Scientist: How does a nanobody grip a surface where greasy side chains on helices sit beside a strand's polar backbone and scattered charges? The target is thioredoxin from Mycobacteriaceae.

Target sequence: MTTQDITAERFNETIINNEIVLVDFWASWCGPCRAFAPTFAASSEKHPDVVHAKVDTEAEQQLAAAADIRSIPTLMAFKKGKLVFNQAGALPPAALEELVQKVKEFDIDAAMAEQENGQPE

Starting nanobody: QVQLVESGGGLVQPGGSLRLSCVDSRSSSSYWLSNWYRQAPGKERELVAALLRGIGTSYADSVKGRFTISRDNAKNTVYLQMRDLKPEDTAVYYCNLHSSGSVLGGPWGQGTQVTVSS

Predicted starting complex, target first:
């Protein structure tokens, strides 16, 4: 139904136990983060099969530093534990919806097969 | 470019142990998230272990208590220690490493075959 606030300790469990996880790195002092929050929440209601996780970068400074978060908001997407999207900045609702659809369609195994047989581009 | 090399697989009897290694020779960059996957014939690739640098580890239920992921920073190597191996652990094992600085998870390496048979 809704977004989930997660800690650094829960991060690994979250990505390992769910097929698709979106992560919004935010802080309460961040105006653009507050402006993005309704868009992220609406996506979570539309896509209950996709985990919408929020990480408070003030509370989880080790995770933010490890992930090299240099500006907020930052949005990441994981499919089967593999990082498939990582951009600073908020997305408009239509772009976030497109991202969700693209992640659902992404075949992490197909990228490997192509790399084994040909030149990467 | 794909520069990951998995190794340490082999044929082992049930109950046995193996330690898999994953080396990325193209970079000395620190990795904030390191993962091991496996893929049995005819099945989708599944995530079995994850290491979040400085924070902790998590495991799929099917391997919890038997597998241990770790990292040797001096050697830039990620390990998967597997104990009490079972026939259902038979698969090709792959690692995937996520660099600091927002590089997306790269392509897969060749993998290393683990075969557990009586």
């Amino acid at each position: 139904m809704t977004t989930q606030d997660i800690t650094a300790e829960r991060f690994n469990e979250t990505i390992i136990n769910n097929e698709i996880v979106l992560v919004d790195f935010w802080a309460s002092w961040c105006g653009p983060c507050r402006a993005f929050a309704p868009t992220f929440a609406a996506s979570s209601e539309k896509h209950p099969d996709v985990v919408h996780a929020k990480v408070d970068t003030e509370a989880e400074q080790q995770l933010a530093a490890a992930a090299d978060i240099r500006s907020i908001p930052t949005l990441m997407a994981f499919k089967k534990g593999k990082l498939v999207f990582n951009q600073a900045g908020a997305l408009p609702p239509a772009a976030l919806e497109e991202l969700v659809q693209k992640v659902k369609e992404f075949d992490i195994d197909a990228a490997m097969a192509e790399q084994e047989n040909g030149q990467p581009e | 470019q794909v520069q990951l090399v998995e190794s340490g697989g082999g044929l082992v009897q049930p109950g046995g142990s193996l330690r898999l290694s994953c080396v990325d020779s193209r970079s000395s960059s620190s990795y904030w998230l390191s993962n091991w996957y496996r893929q049995a014939p005819g099945k989708e690739r599944e995530l079995v272990a994850a290491l979040l640098r400085g924070i902790g580890t998590s495991y799929a239920d099917s391997v919890k208590g038997r597998f241990t992921i770790s990292r040797d920073n001096a050697k830039n190597t990620v390990y998967l220690q597997m104990r009490d191996l079972k026939p259902e652990d038979t698969a090709v094992y792959y690692c995937n490493l996520h660099s600091s600085g927002s590089v997306l998870g790269g392509p897969w390496g060749q993998g290393t075959q683990v075969t557990v048979s009586s």

Colleague: It has to cover the nonpolar patches without leaving buried polar groups unpaired. All structures and outcomes here are computed, with no experimental check. Numbering runs sequentially along each chain, not by an antibody scheme.

Scientist: Take leucine 52 to glutamine in CDR2, with glycine 105 to aspartate, glycine 106 to glutamine and proline 107 to threonine in CDR3. The leucine rests on the target's Phe11 and Leu63, the glycine backbones hydrogen-bond to its Leu83 and Lys82, and the proline meets its Gln115. Should we expect improvement?

Colleague: No, expect a steep decline. No reliable pose emerges. Replacing both glycines may strain the loop, but no mutation can be singled out.

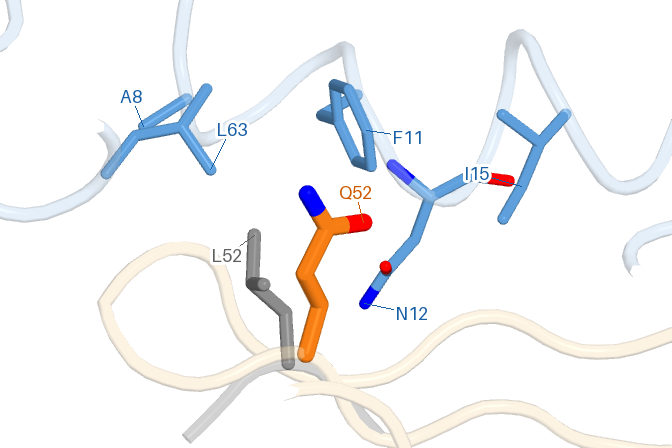
Leucine 52 to glutamine, overlaid on the earlier pose near the target's Phe11 and Leu63, with the old side chain gray, the new one orange and target residues blue. Only one of the repeated predictions is pictured each time, with dashes for its possible hydrogen bonds; some don't hold up in repeat predictions, and the text doesn't count them.

Scientist: Binder Ser58 in CDR2 touches the target's Asn12 and bonds to its Glu13 backbone. What does serine 58 to glycine, with glycine 106 to arginine, do to the interaction?

Colleague: It is predicted to tighten, and this becomes the baseline. Both new residues only graze the target, but the binder's Ala50 gains the target's Ile16, and its Asn96 bonds to the target's Lys82. Removing a side chain may allow closer seating, though either mutation could be responsible.

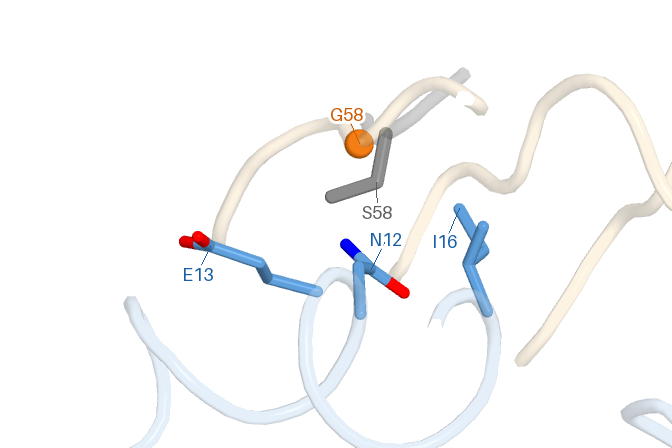
Serine 58 to glycine beside the target's Asn12, Glu13 and Ile16.

Scientist: Is binding worse or better with leucine 104 to proline? That CDR3 leucine contacts the target's Phe106, and its backbone bonds to the target's Lys82 and Leu83.

Colleague: Better, the prediction says, so the proline joins the baseline. It merely brushes the target's Leu83, while the binder's Leu33, Leu47 and Ile55 gain the target's Phe11, Ile15 and Leu63, respectively. Proline restricts the backbone and perhaps holds the loop in a helpful shape.

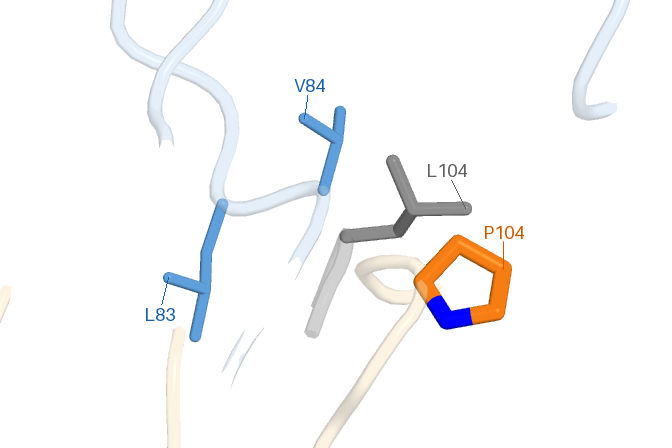
Leucine 104 to proline by the target's Leu83 and Val84, with the old binder overlaid on the new pose.

Scientist: In CDR2, Ala50 sits against the target's Asn12 and Ile16, which Gly58 skims. After alanine 50 to tyrosine and glycine 58 to glutamate, does binding go down?

Colleague: Yes, predicted binding falls sharply, with no dependable pose. Both mutations add bulk facing the same helix, where space is probably short.

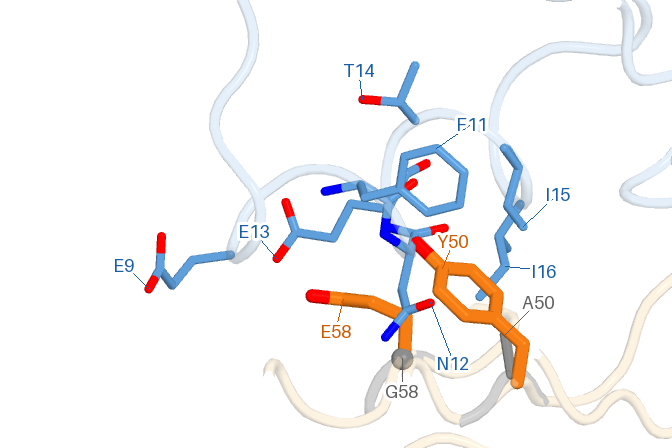
Alanine 50 to tyrosine and glycine 58 to glutamate, overlaid on the earlier pose near the target's Asn12 and Ile16.

Scientist: Suppose we swap leucine 33 to methionine and glycine 58 to leucine. Leu33, in CDR1, lies on the target's Phe11 and Ile15. An upgrade?

Colleague: No, a large predicted downgrade, without a trustworthy pose. Methionine is a mild substitution, so I suspect crowding at 58, but the pair doesn't separate them.

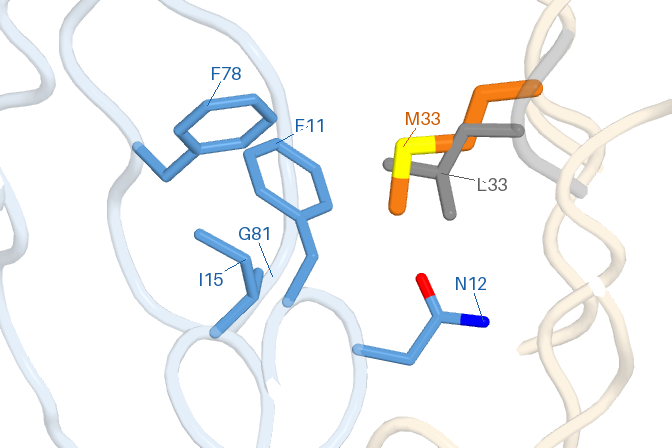
Leucine 33 to methionine near the target's Phe11, Ile15 and Phe78.

Scientist: Would leucine 52 to arginine and glycine 105 to tyrosine improve things? The leucine covers the target's Phe11 and Leu63, and the glycine now only skirts its Lys82 and Leu83.

Colleague: No, expect a severe decline. The binder finds no convincing placement. Burying a charge against nonpolar residues could be costly, as could fitting a ring into the loop.

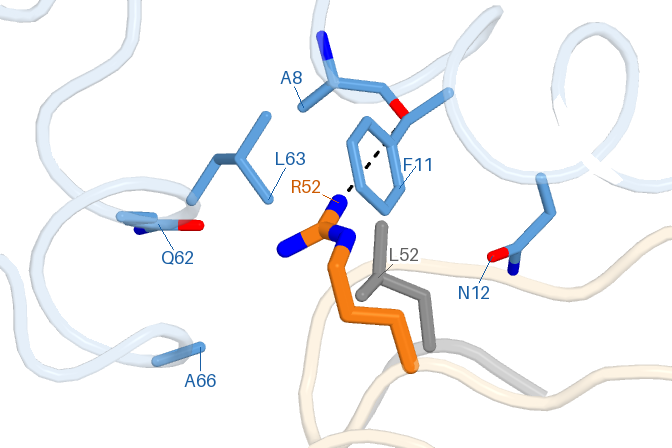
Leucine 52 to arginine near the target's Phe11 and Leu63.

Scientist: What does leucine 33 to isoleucine do alone, given the leucine's hold on the target's Phe11 and Ile15?

Colleague: It loosens the modelled interaction. Isoleucine meets the target's Phe78 instead. The binder's Arg106 gains a salt bridge to the target's Glu114, but its Ser100 loses a hydrogen bond to the target's Asp68. Branching next to the backbone may fit this spot poorly.

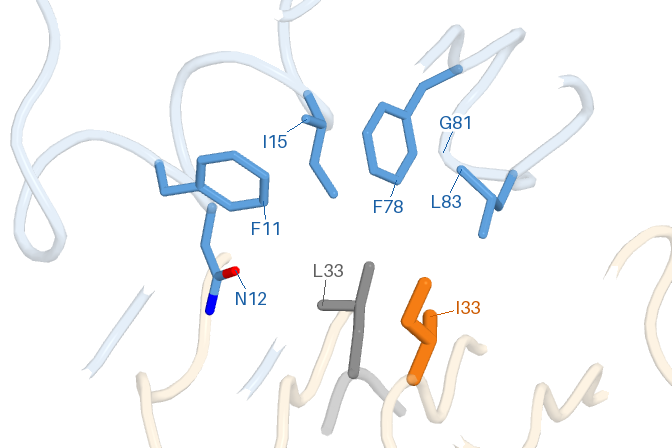
Leucine 33 to isoleucine among the target's Phe11, Ile15 and Phe78.

Scientist: Worse or better with leucine 52 to proline and tyrosine 59 to glutamate? That replaces the contact with the target's Phe11 and Leu63, and a light CDR2 touch on its Ile16.

Colleague: Much worse, most likely, and no firm pose is predicted. Proline may distort the start of CDR2, though the new charge could also matter.

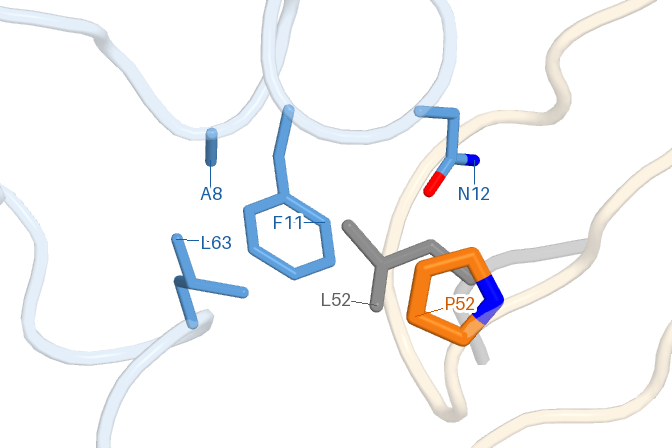
Leucine 52 to proline beside the target's Phe11, Asn12 and Leu63.

Scientist: Consider glycine 58 to asparagine, tyrosine 59 to alanine, serine 100 to asparagine and serine 102 to glutamate. The first two lie lightly against the target's Ile16. In CDR3, Ser100 bonds to the target's Asp68 and Ser102 grazes its Leu83 and Asn86. Does binding drop?

Colleague: Yes, steeply, in the prediction. Asn58 presses on the target's Asn12 and Ile16, Asn100 touches its Asp68 without the hydrogen bond, and Glu102 has no stable partner. The binder's Leu33 also leaves the target's Phe11. Crowding and the lost bond may both contribute.

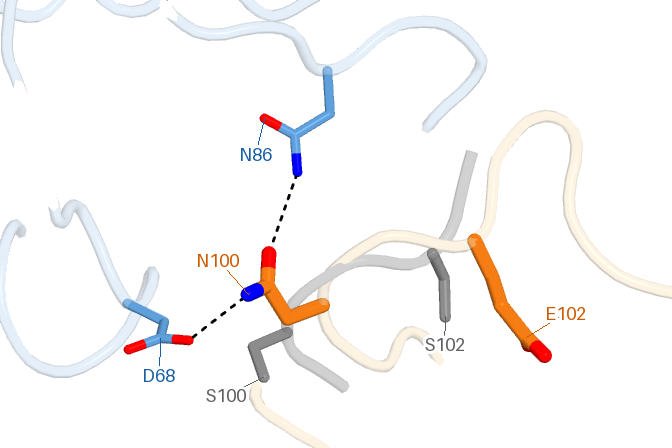
Serine 100 to asparagine and serine 102 to glutamate near the target's Asp68 and Asn86.

Scientist: Would asparagine 35 to tyrosine, glycine 54 to threonine, isoleucine 55 to serine and tyrosine 59 to arginine be an upgrade? Asn35 in CDR1 bonds to the target's Gly81 backbone. In CDR2, Ile55 covers the target's Ala8, Gln62 and Leu63, while Gly54 and Tyr59 brush its Gln62 and Ile16.

Colleague: No, a major computed downgrade, with the pose unresolved. Giving up a hydrogen-bonding amide and a nonpolar cover together is a plausible cause.

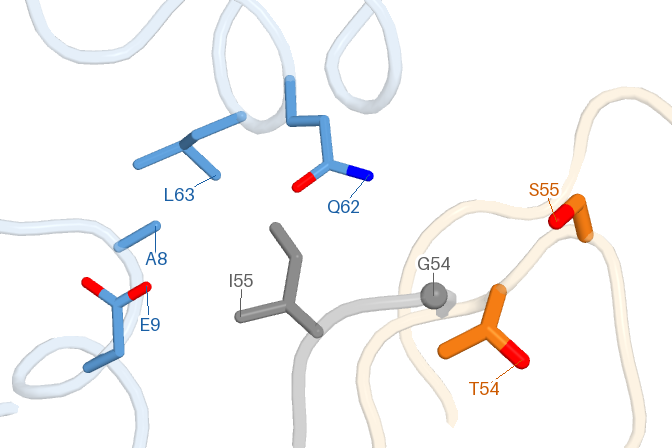
Isoleucine 55 to serine and glycine 54 to threonine, overlaid on the earlier pose by the target's Ala8, Gln62 and Leu63.

Scientist: Binder His98 in CDR3 leans on the target's Leu83 and bonds to its backbone. Should histidine 98 to phenylalanine help?

Colleague: No, expect a decline. The ring contacts the target's Lys82 and Leu83 but cannot make that hydrogen bond. It may also be too bulky here.

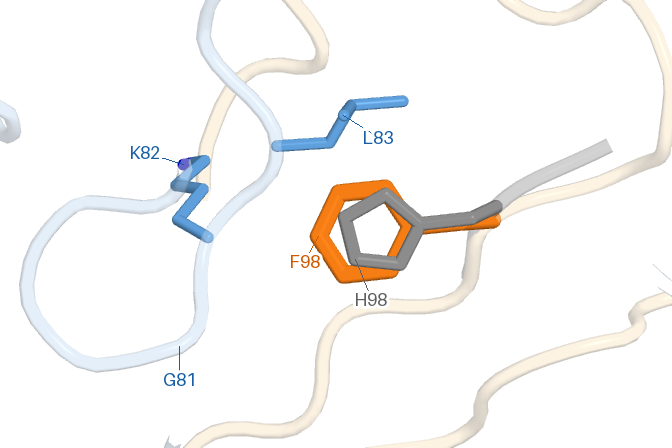
Histidine 98 to phenylalanine beside the target's Lys82 and Leu83.

Scientist: What do tryptophan 32 to valine and leucine 52 to isoleucine do? Trp32 in CDR1 spans the target's Phe11, Ala66, Ala67, Met76 and Phe78, and Leu52 shares that Phe11.

Colleague: They greatly loosen the predicted interaction, leaving no credible pose. Valine is probably too small to fill that hollow, though isoleucine may share the blame.

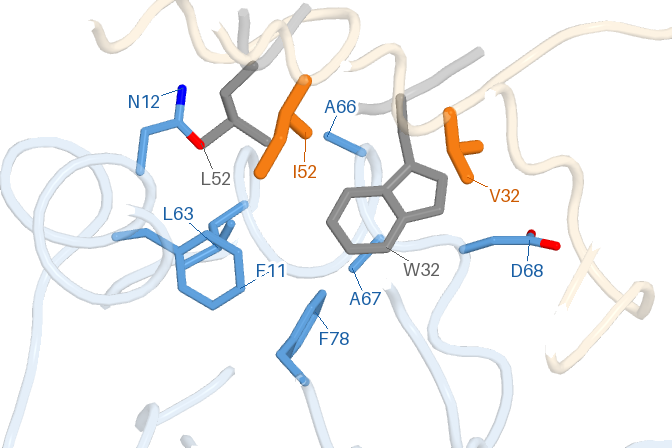
Tryptophan 32 to valine and leucine 52 to isoleucine near the target's Phe11, Leu63 and Phe78.

Scientist: Worse or better with tyrosine 59 to lysine, serine 102 to aspartate, valine 103 to isoleucine and proline 107 to arginine? Val103 lies along the target's Val84, Phe85 and Asn86, and Pro107 against its Gln115. The other two make only glancing contacts.

Colleague: Far worse, most likely. With no settled pose predicted and several new charges at once, the contacts offer no explanation.

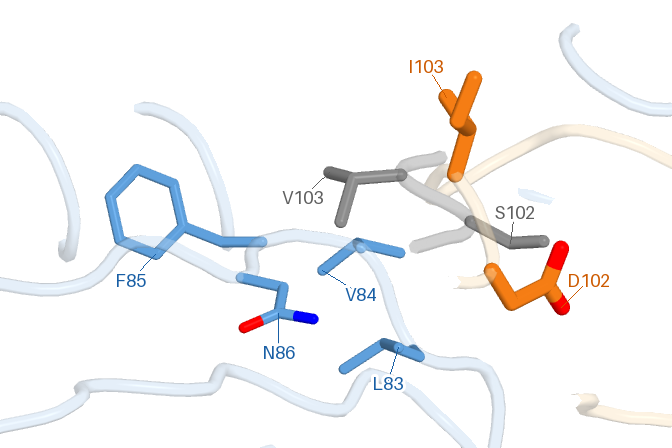
Valine 103 to isoleucine and serine 102 to aspartate along the target's Leu83 to Asn86.

Scientist: Glycine 58 to serine restores the starting residue where glycine skims the target's Asn12 and Ile16. Does binding go down?

Colleague: Yes, the predicted fall is large. Serine contacts the target's Asn12 and the binder's Pro104 gains its Val84 and Phe85, but the binder's Trp32, Leu33 and Leu47 lose the target's Phe78, Phe11 and Ile15, respectively. This isolates position 58: even a small side chain seems to shift the binder off its nonpolar contacts.

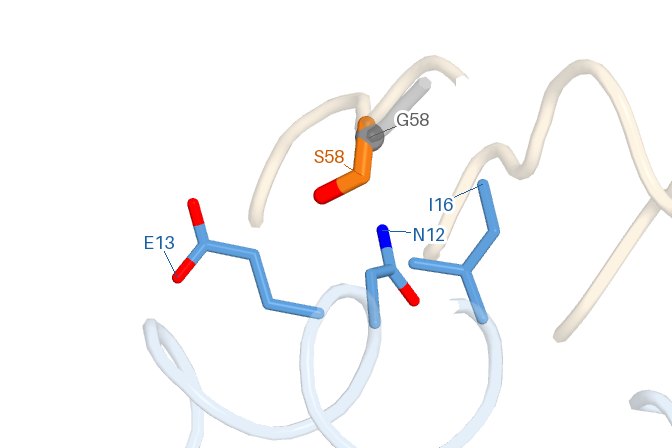
Glycine 58 to serine beside the target's Asn12, Glu13 and Ile16.

Scientist: Suppose we combine leucine 52 to phenylalanine, glycine 54 to glutamate, glycine 58 to valine and glycine 101 to tyrosine. Leu52 rests on the target's Phe11 and Leu63, and the glycines graze its Gln62, Asn12 and Asn86, in that order. An upgrade?

Colleague: No, a heavy predicted downgrade, with no reliable docking. Every mutation adds bulk, and the one at 58 might be damaging enough alone.

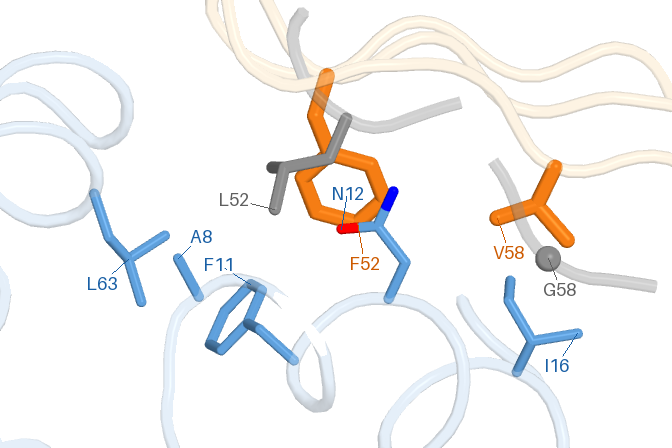
Leucine 52 to phenylalanine and glycine 58 to valine near the target's Phe11, Asn12 and Ile16.

Scientist: Should we expect improvement from tryptophan 32 to phenylalanine, leucine 33 to methionine, leucine 52 to threonine and histidine 98 to isoleucine? The first three old residues gather around the target's Phe11, and the histidine bonds to its Leu83 backbone.

Colleague: Yes, improvement is expected, and all four enter the baseline. Phe32 keeps the tryptophan's partners and adds the target's Leu63. Met33 contacts the target's Phe11 and Phe78, Thr52 hydrogen-bonds to its Asn12, and Ile98 rests on its Leu83. The binder's Arg53 gains a bond to the target's Ala66 backbone, while its Ser100 trades the target's Asp68 for Asn86. The group appears to repack well, but no member earns sole credit.

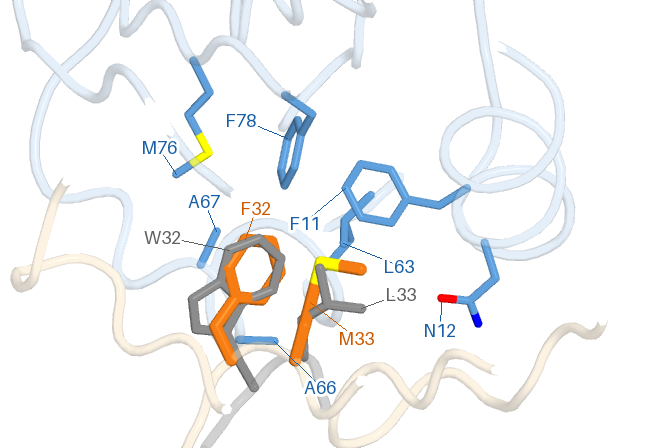
Tryptophan 32 to phenylalanine and leucine 33 to methionine among the target's Phe11, Leu63, Met76 and Phe78.

Scientist: What does threonine 52 to isoleucine do, replacing the residue bonded to the target's Asn12?

Colleague: It loosens the predicted interaction greatly. Isoleucine touches the target's Phe11, Asn12 and Leu63, but the hydrogen bond disappears. The binder's Phe32 loses the target's Met76, Met33 loses its Phe11, and Arg53 loses the bond to its Ala66. Threonine's hydroxyl and smaller size probably both matter in this setting.

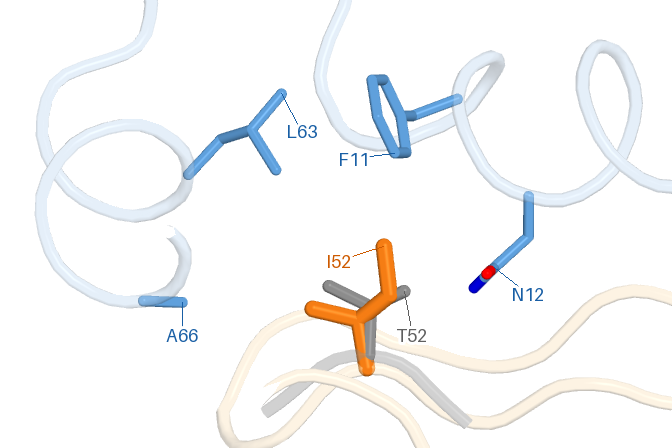
Threonine 52 to isoleucine near the target's Phe11, Asn12 and Leu63.

Scientist: Which design comes out best?

Colleague: The one carrying Phe32, Met33, Thr52, Gly58, Ile98, Pro104 and Arg106. It is predicted to bind far better than the start, with a confidently modelled interface.

Final sequence: QVQLVESGGGLVQPGGSLRLSCVDSRSSSSYFMSNWYRQAPGKERELVAALTRGIGTGYADSVKGRFTISRDNAKNTVYLQMRDLKPEDTAVYYCNLISSGSVPGRPWGQGTQVTVSS

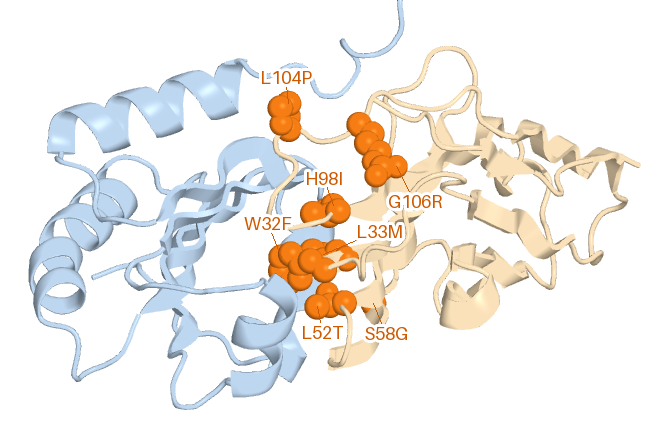
The final complex, with the target pale blue, the binder pale orange and side chains that differ from the start as orange spheres.

Scientist: So what does this target want from a binder?

Colleague: The predictions favor an aromatic ring at binder position 32 and a flexible nonpolar chain at 33, over the target's Phe11 and Phe78. They favor a small hydrogen-bonding residue at 52 facing its Asn12, and glycine at 58. Along the target's strand from Leu83 to Phe85, they favor aliphatic residues at 98 and 103, with proline at 104.

The binder's Asn35 and Tyr37 bond to the target's backbone around Gly81, its Glu44 and Arg45 pair with the target's Lys80 and Asp109, and its Trp108 covers the target's Met112. These persist from the start, though none is tested alone.

The clearest things to avoid are a side chain at 58, isoleucine at 33 or 52, and phenylalanine at 98. Here, added nonpolar contact seems to help only when it leaves the neighboring residues well seated.